# Designing a minibinder against a Thiomicrorhabdus cupin domain protein

The target is a cupin domain-containing protein from Thiomicrorhabdus, possibly a single domain of it.

Target sequence: MSRNNLFKALGNAPEFGPHTENFFEKGRVRVDFYKPGEVDEMKKNKHDTLFFVTSGDGYVFNNGKQHPVEKGEVVFVKAGKDHKFFNFSLDFTTWIVHLK

Starting binder sequence: SDEELLEEALEILFENGIDRKTYISARIWLFIKRRYGSSEIPDDVEDEEEMDEEVRDVLRGYREFKKLSPKDQEKGLDELEKKLDKYEKKSQ

This is the structural model for those sequences.
């Protein structure tokens, strides 16, 4: 659990929606922490994106195909293509690398 | 280059606590991306047959690694890393 998540757990306000936190940005590369909310919405990214599954497991829909994912797997999502995670565990987290 | 920036990001992620399995998986992805230069990577066995032998060897090794029990995984990661190191020298 990140330090920010610990402080939110100690506060009174519930956590809403997906949680994203920037960790690194240099040139055209941006790295974020990403934890989807209870439902991850179908979406398209403007740029090519890598998801690194860092905890938990689930499924990914990616450009018309779907497959299971678990900790230690990398998912590449091409710019402009639909994707979402679904049927994922409560502890499902990812790191995102955007190629701007 | 995009590949150089991706390498830097991957090393930063590893230094900041992504586990070794995730790191090696990302290195495999980067290895494939360097060879094909595109964001589209084949995702099944038949598409894999269209790839060069070194990429197929790495993917074959990764599939075998995924079959290993947790207690054997560290040795499996060692073998995958050696394979990546070997082929990355040739691709430079």
């Amino acid at each position: 659990m990140s330090r920010n998540n610990l402080f939110k757990a100690l506060g009174n306000a519930p956590e809403f929606g997906p949680h994203t936190e920037n960790f690194f940005e240099k040139g055209r590369v941006r790295v974020d922490f990403y934890k989807p909310g209870e439902v991850d919405e179908m979406k398209k990214n403007k740029h090519d994106t890598l998801f690194f599954v860092t905890s938990g497991d689930g499924y990914v829909f990616n450009n018309g195909k779907q497959h299971p994912v678990e900790k230690g797997e990398v998912v590449f999502v091409k710019a402009g293509k639909d994707h979402k995670f679904f049927n994922f565990s409560l502890d499902f987290t990812t790191w995102i690398v955007h190629l701007k | 280059s995009d590949e150089e920036l991706l390498e830097e990001a991957l090393e930063i992620l590893f230094e900041n606590g992504i586990d070794r399995k995730t790191y090696i998986s990302a290195r495999i992805w980067l290895f494939i991306k360097r060879r094909y230069g595109s964001s589209e990577i084949p995702d099944d066995v038949e598409d894999e047959e269209e790839m060069d032998e070194e990429v197929r060897d790495v993917l074959r090794g990764y599939r075998e690694f995924k079959k290993l029990s947790p207690k054997d995984q560290e040795k499996g990661l060692d073998e995958l890393e050696k394979k990546l190191d070997k082929y990355e020298k040739k691709s430079q």

All structures here are computed, so every effect on binding is a prediction rather than a measurement.

## 1. W29L

W29L is predicted to be neutral. It replaces a bulky indole in the binder's second helix with a smaller aliphatic group. Neither version settles into a reliable position on the target, so there are no contacts to compare. The starting design remains the reference, the best design so far and the base for the next edit.

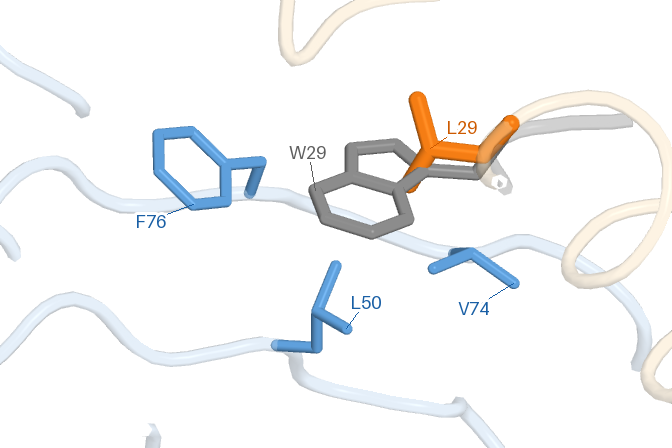
W29L is shown near target Leu50, Val74 and Phe76, with the old side chain gray, the new one orange and target residues blue. Only one of the repeated predictions is pictured each time, with dashes for its possible hydrogen bonds; the description keeps to bonds found in a majority of the models.

## 2. E8Y

E8Y makes no real difference in the prediction. An acid in the first helix becomes an aromatic residue, but the binder's placement stays uncertain, and the edit is dropped.

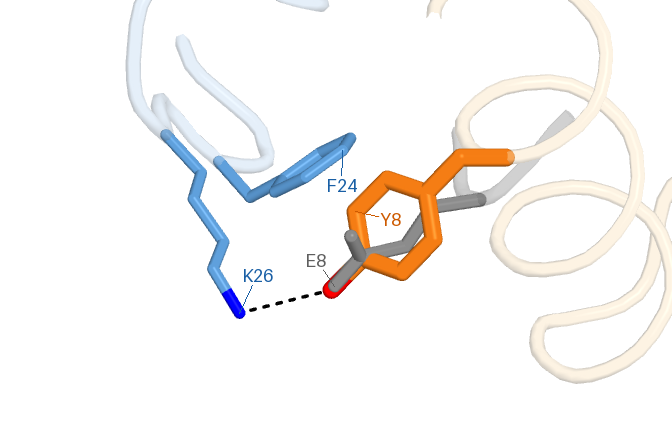
E8Y is shown with target Phe24 and Lys26.

## 3. S39Y

S39Y comes out ahead in the prediction. The binder now has a well-defined pose, with Tyr39 reaching from a loop to target Leu50, Phe76 and Leu99. A large ring can cover these nonpolar side chains as serine cannot, which plausibly helps to anchor the binder. This design becomes the reference.

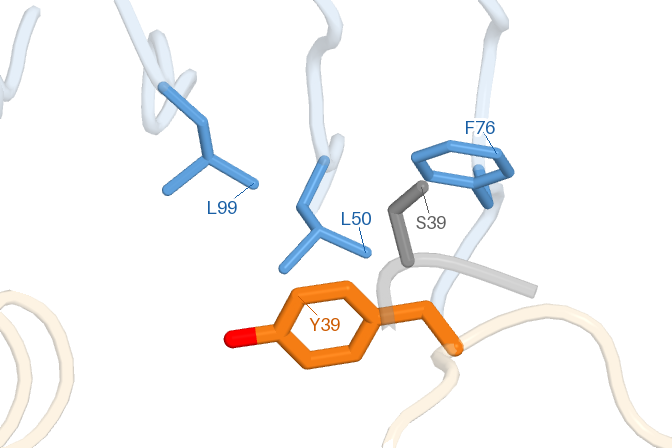
S39Y is shown with target Leu50, Phe76 and Leu99, the old binder overlaid on the new pose.

## 4. I12L+A26D

I12L+A26D is predicted to be very harmful. In the reference, Ile12 of the first helix lies against target Phe23 and Phe24, and Ala26 of the second helix against target Phe52. After the edits no dependable pose remains. Pressing a carboxylate against a phenyl ring is likely to be costly, although the reshaped side chain at position 12 may share the blame. The reference stands.

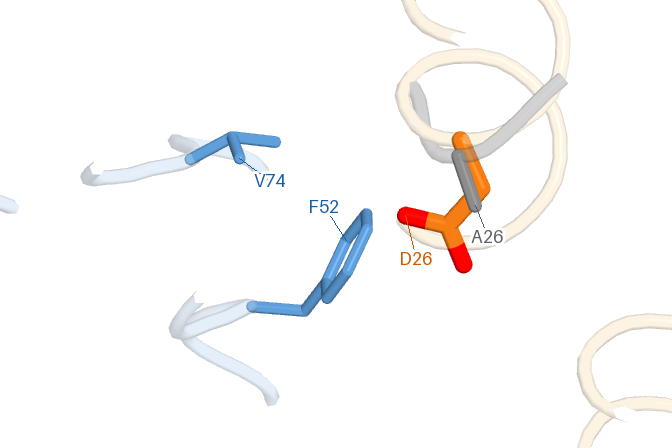
A26D is shown with target Phe52 and Val74.

## 5. D2E+T22A+E40P

D2E+T22A+E40P is predicted to be harmless but brings no gain, and is not kept. Binder Asp2 has a salt bridge to target Arg28, whereas Glu2 only grazes Val29. Thr22 touches target Phe52, while Ala22 meets Gly72 instead. In the loop, Pro40 gives up the contact of Glu40 with target Phe76.

Elsewhere, binder Leu13 gains target Phe52, binder Trp29 shifts from Val74 to Leu50, and binder Tyr39 leaves Leu50 and Phe76. Either the changes offset each other or the lost contacts contribute little in this setting.

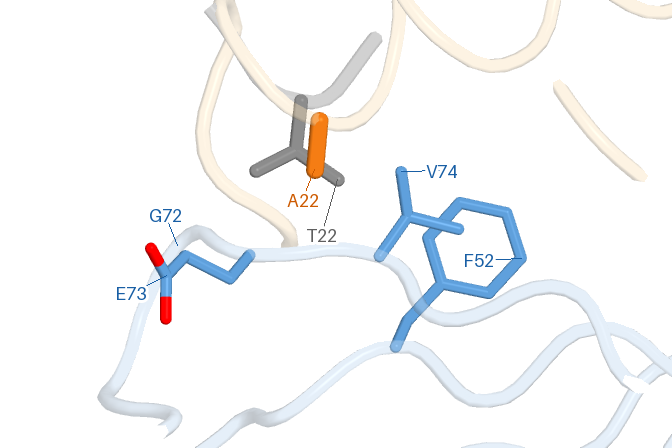
T22A is shown with target Phe52, Gly72, Glu73 and Val74, the old binder overlaid on the new pose.

## 6. E8M+L13K+E40L

For E8M+L13K+E40L, the predicted effect is strongly negative. The binder no longer docks convincingly. In the reference, its Glu8 rests on target Phe24 and pairs with Lys26, its Leu13 sits against Val31 and Trp95, and its Glu40 touches Phe76. Lysine at 13 would bring a charge into a nonpolar patch and is the likeliest cause, but methionine also removes a salt bridge, and the edits are not tested apart. None is kept.

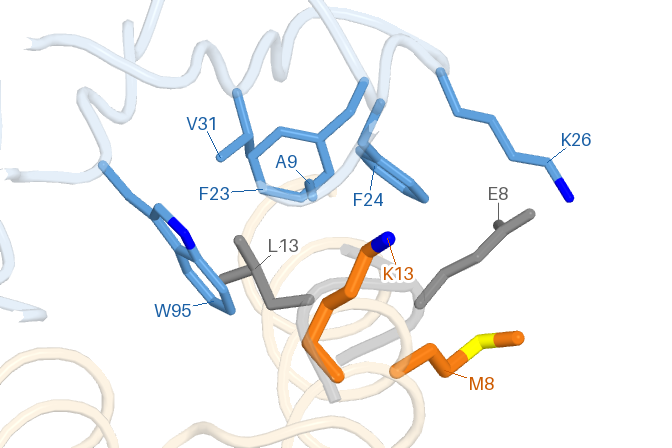
L13K and E8M are shown with target Ala9, Phe23, Phe24, Lys26, Val31 and Trp95.

## 7. D19A+S25Y

D19A+S25Y comes out behind in the prediction and is discarded. Asp19, in the loop between the first two helices, touches target Lys71 in the reference, and binder Ser25 hydrogen-bonds to the backbone of target Gly72. The edited binder has no reliable placement. Tyrosine may be too large so close to the target's backbone, though the loss of Asp19 could also matter.

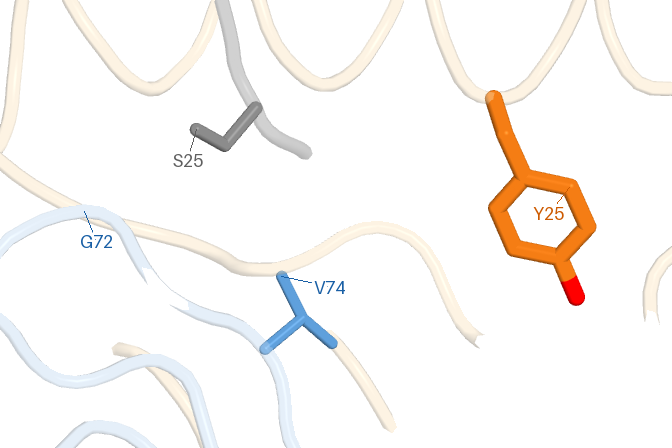
S25Y is shown with target Gly72 and Val74, the variant overlaid on the earlier design's pose.

## 8. L6I+E8W+N16M

L6I+E8W+N16M leaves the prediction about level, so the reference is unchanged. All three edits lie in the first helix. Position 6 moves from target Val97 to Leu99. Trp8 keeps the contact with target Phe24 but cannot form the salt bridge to Lys26. Position 16 trades target Phe23 for Arg3 and Phe7, and binder Ile18 loses target Trp95. The added nonpolar surface brings no net benefit, and the Lys26 salt bridge appears dispensable in this combination.

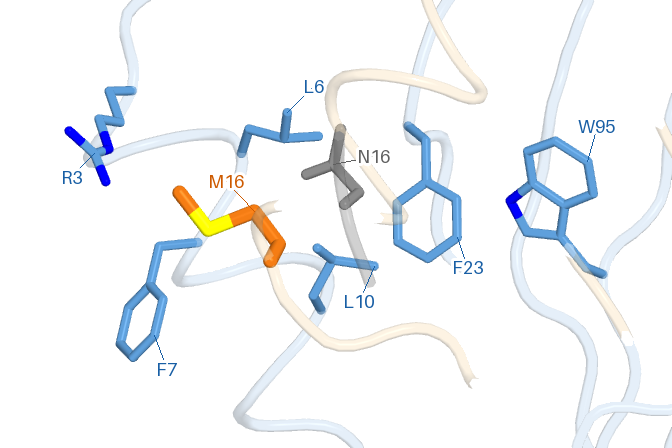
N16M is shown with target Arg3, Leu6, Phe7, Leu10, Phe23 and Trp95.

## 9. D2Q+T22Q

D2Q+T22Q is predicted to be very helpful. Binder Gln2 gives up the salt bridge to target Arg28, but hydrogen-bonds to the backbone of Arg28 and Lys100 and lies against Arg28 and Leu99. Binder Gln22 keeps threonine's contact with target Phe52, adds Gly72 and Val74, and hydrogen-bonds to the backbone of Val53 and Glu73.

Glutamine offers reach and a neutral amide that both donates and accepts hydrogen bonds, which probably suits the exposed backbone at these sites. The gain belongs to the pair, and comes despite the loss of binder Ser25's bond to target Gly72 and of contacts from binder Ile18 and Asp19. Both glutamines enter the new reference.

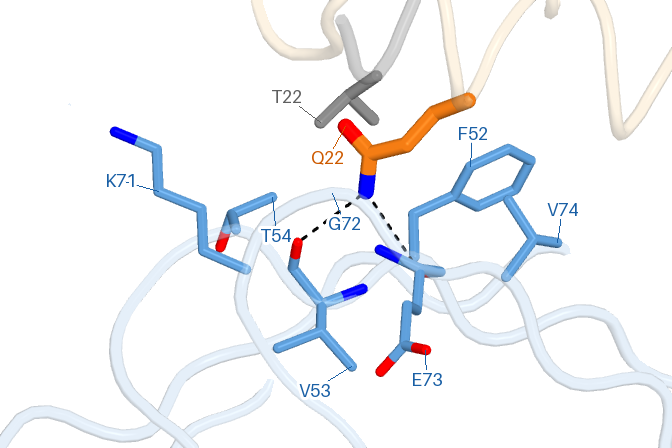
T22Q is shown with target Phe52, Val53, Thr54, Lys71, Gly72, Glu73 and Val74.

## 10. N16I+Q22Y

N16I+Q22Y falls far behind in the prediction. Binder Asn16 touches target Leu6 in the reference, and Gln22 bonds to the target's backbone, but the variant has no trustworthy pose. A rigid tyrosine ring is unlikely to reproduce the amide's fit, though isoleucine at 16 may add to the damage. Neither edit is retained.

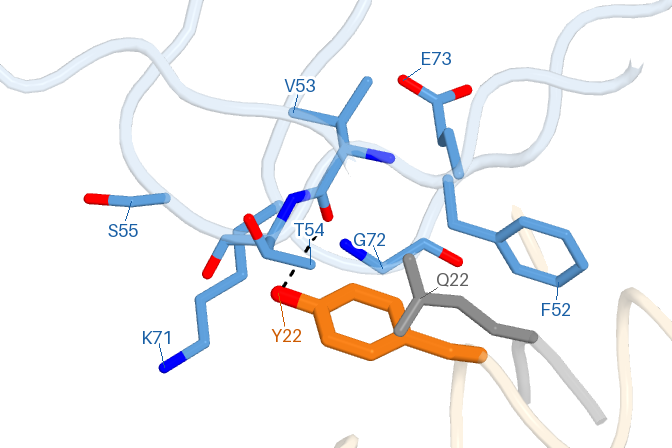
Q22Y is shown with target Phe52, Val53, Thr54, Ser55, Lys71, Gly72 and Glu73.

## 11. Q2D+Q22S+Y39S

The predicted effect of Q2D+Q22S+Y39S is strongly negative, and the reference holds. Binder Asp2 regains the salt bridge to target Arg28 but lacks glutamine's backbone bonds. Ser22 only brushes the site that Gln22 fills, and Ser39 keeps target Phe76 but loses Leu99. Binder Asp43 also loses its salt bridge to target Lys65. Every edit shortens a side chain, so lost reach is a reasonable explanation, although the cost cannot be divided among them.

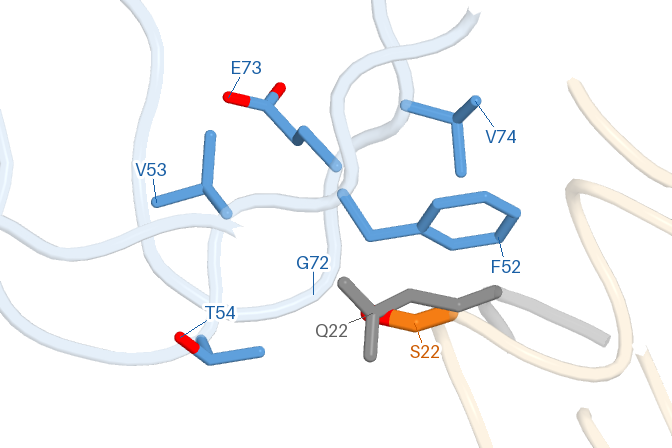
Q22S is shown with target Phe52, Val53, Thr54, Gly72, Glu73 and Val74.

## 12. A26Y

A26Y is predicted to be harmful. Tyr26 keeps alanine's contact with target Phe52 and adds Leu50, but the first helix rearranges its contacts. Binder Gln2, Leu13 and Asn16 lose target Leu99, Val31 and Leu6 respectively, while Leu13 picks up Phe52 and Asn16 picks up Trp95. The ring may wedge the binder out of its preferred fit, so touching more of the target locally need not help overall. Ala26 stays.

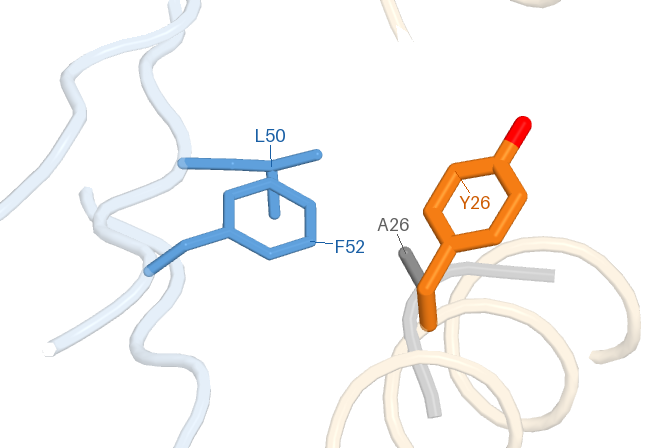
A26Y is shown with target Leu50 and Phe52.

## 13. Y39F

Y39F comes out far behind in the prediction. Only a hydroxyl is removed, and Phe39 still meets target Phe76 and Leu99. The losses lie elsewhere: binder Gln22 no longer bonds to target Glu73 or touches Val74, and binder Asn16 leaves target Leu6. No hydrogen bond from the hydroxyl to the target is evident, so the local contacts do not explain the size of the drop. Tyr39 is retained.

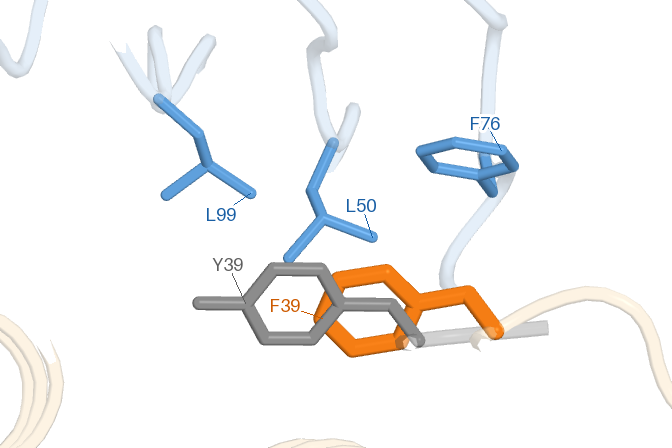
Y39F is shown with target Leu50, Phe76 and Leu99, the old binder overlaid on the new pose.

## 14. I12L+K21T

For I12L+K21T, the predicted effect is negative. Leu12 rests on target Phe24 just as Ile12 does, and position 21, in the second helix, only skims target Gly72 with either side chain. These contacts offer little explanation. Both designs containing I12L fare worse, which casts suspicion on it without isolating it. The edits are set aside.

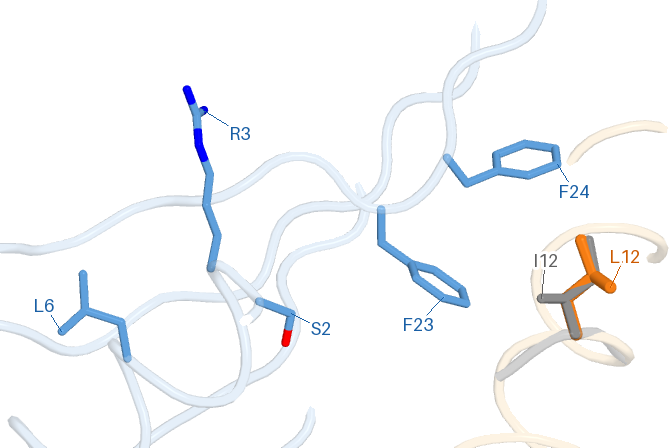
I12L is shown with target Ser2, Arg3, Leu6, Phe23 and Phe24.

## 15. N16I+Q22E+E40K

N16I+Q22E+E40K is predicted to be very harmful and is not adopted. Binder Ile16 moves from target Leu6 to Phe23 and Trp95. Glu22 loses glutamine's backbone bonds and touches target Thr54 instead. Lys40 has no stable partner, whereas Glu40 touches target Phe76 and pairs with Lys78. Binder Gln2 loses its backbone bonds too.

Glutamate resembles glutamine in shape, but its charged side chain cannot donate hydrogen bonds. That difference and the charge reversal near target Lys78 are both plausible causes, and a cost from Ile16 cannot be excluded.

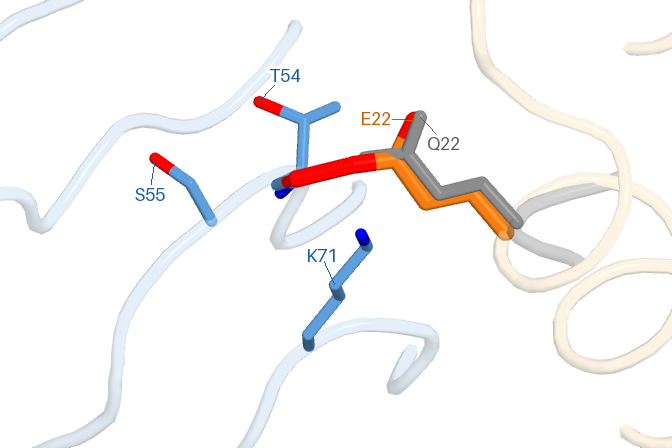
Q22E is shown with target Thr54, Ser55 and Lys71, the old binder overlaid on the new pose.

## 16. Q2H+E15D

Q2H+E15D finishes far behind in the prediction. Binder His2 makes no lasting contact, forfeiting the bonds to the backbone of target Arg28 and Lys100. Further along the first helix, Asp15 loses the salt bridge that Glu15 makes to target Arg3, and binder Glu40 also parts from target Lys78. Each substitution looks conservative, but polar contacts depend on distance and direction, which a stiffer or shorter side chain may fail to supply. The reference stands.

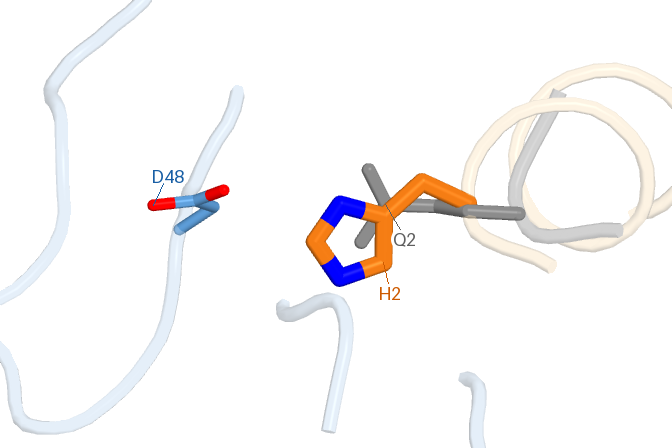
Q2H is shown with target Asp48, the old binder overlaid on the new pose.

## 17. D19T+W29I+I41D

The predicted effect of D19T+W29I+I41D is strongly positive. Binder position 19 stays at the margin, near target Gly72. Trp29 spans target Leu50, Val74 and Phe76, while Ile29 keeps only Leu50. In the loop, Asp41 reaches target Phe76, whereas Ile41 has no steady partner.

Binder Leu13 gains target Phe52, binder Gln22 lies closer against Glu73, and binder Tyr39 adds Asp48, although binder Asp43 loses its salt bridge to Lys65. Removing the indole may let neighboring residues settle more closely, but no edit can be credited alone. All three are carried forward.

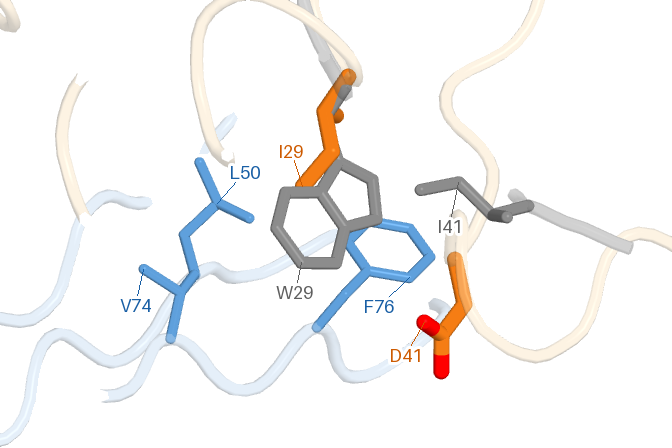
W29I and I41D are shown with target Leu50, Val74 and Phe76.

## The resulting binder

Design 17, which carries D2Q+D19T+T22Q+W29I+S39Y+I41D, is the best overall. It comes out far ahead of the start in the prediction and has a confidently modeled interface.

Final binder sequence: SQEELLEEALEILFENGITRKQYISARIILFIKRRYGSYEDPDDVEDEEEMDEEVRDVLRGYREFKKLSPKDQEKGLDELEKKLDKYEKKSQ

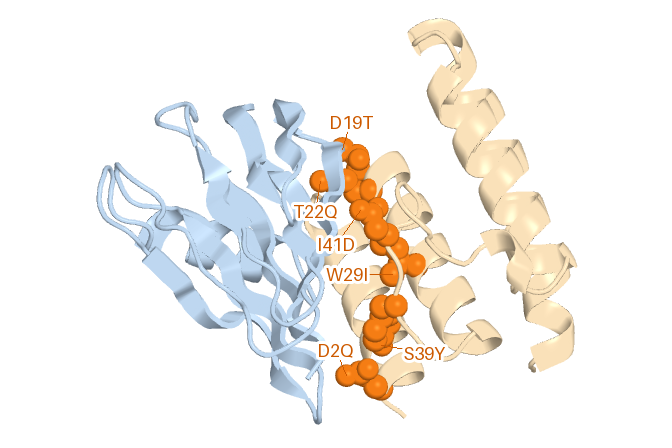
The whole final complex is shown with the target pale blue, the binder pale orange and side chains that differ from the start as orange spheres.

## What the target wants from a binder

The predictions favor nonpolar coverage of the target's strands, combined with hydrogen bonds to its backbone. Binder Leu5, Leu6, Ala9, Ile12 and Leu13 cover target Phe24, Val29, Val31, Trp95 and Leu99. Binder Leu10, Leu13, Ile18 and Ala26 gather around target Phe52, and the modestly sized Ile29 meets Leu50.

Glutamine is favored at binder position 2, for the backbone of target Arg28 and Lys100, and at position 22, for that of Val53 and Glu73. Position 39 favors tyrosine over both serine and phenylalanine. Its ring meets target Asp48, Phe76 and Leu99 while its backbone bonds to Lys78, and binder Asp41 also touches Phe76. The final model has salt bridges from binder Glu8 to target Lys26 and from binder Asp44 to target Lys65, though neither is shown to be essential.

The single edits argue against a bulky ring at binder position 26 and against removing the hydroxyl of Tyr39. Less directly, the combined edits argue against charges at 13 or 26, tyrosine at 25, leucine at 12, isoleucine at 16, shortening Glu15, reversing the charge at 40, and replacing the glutamines at 2 and 22.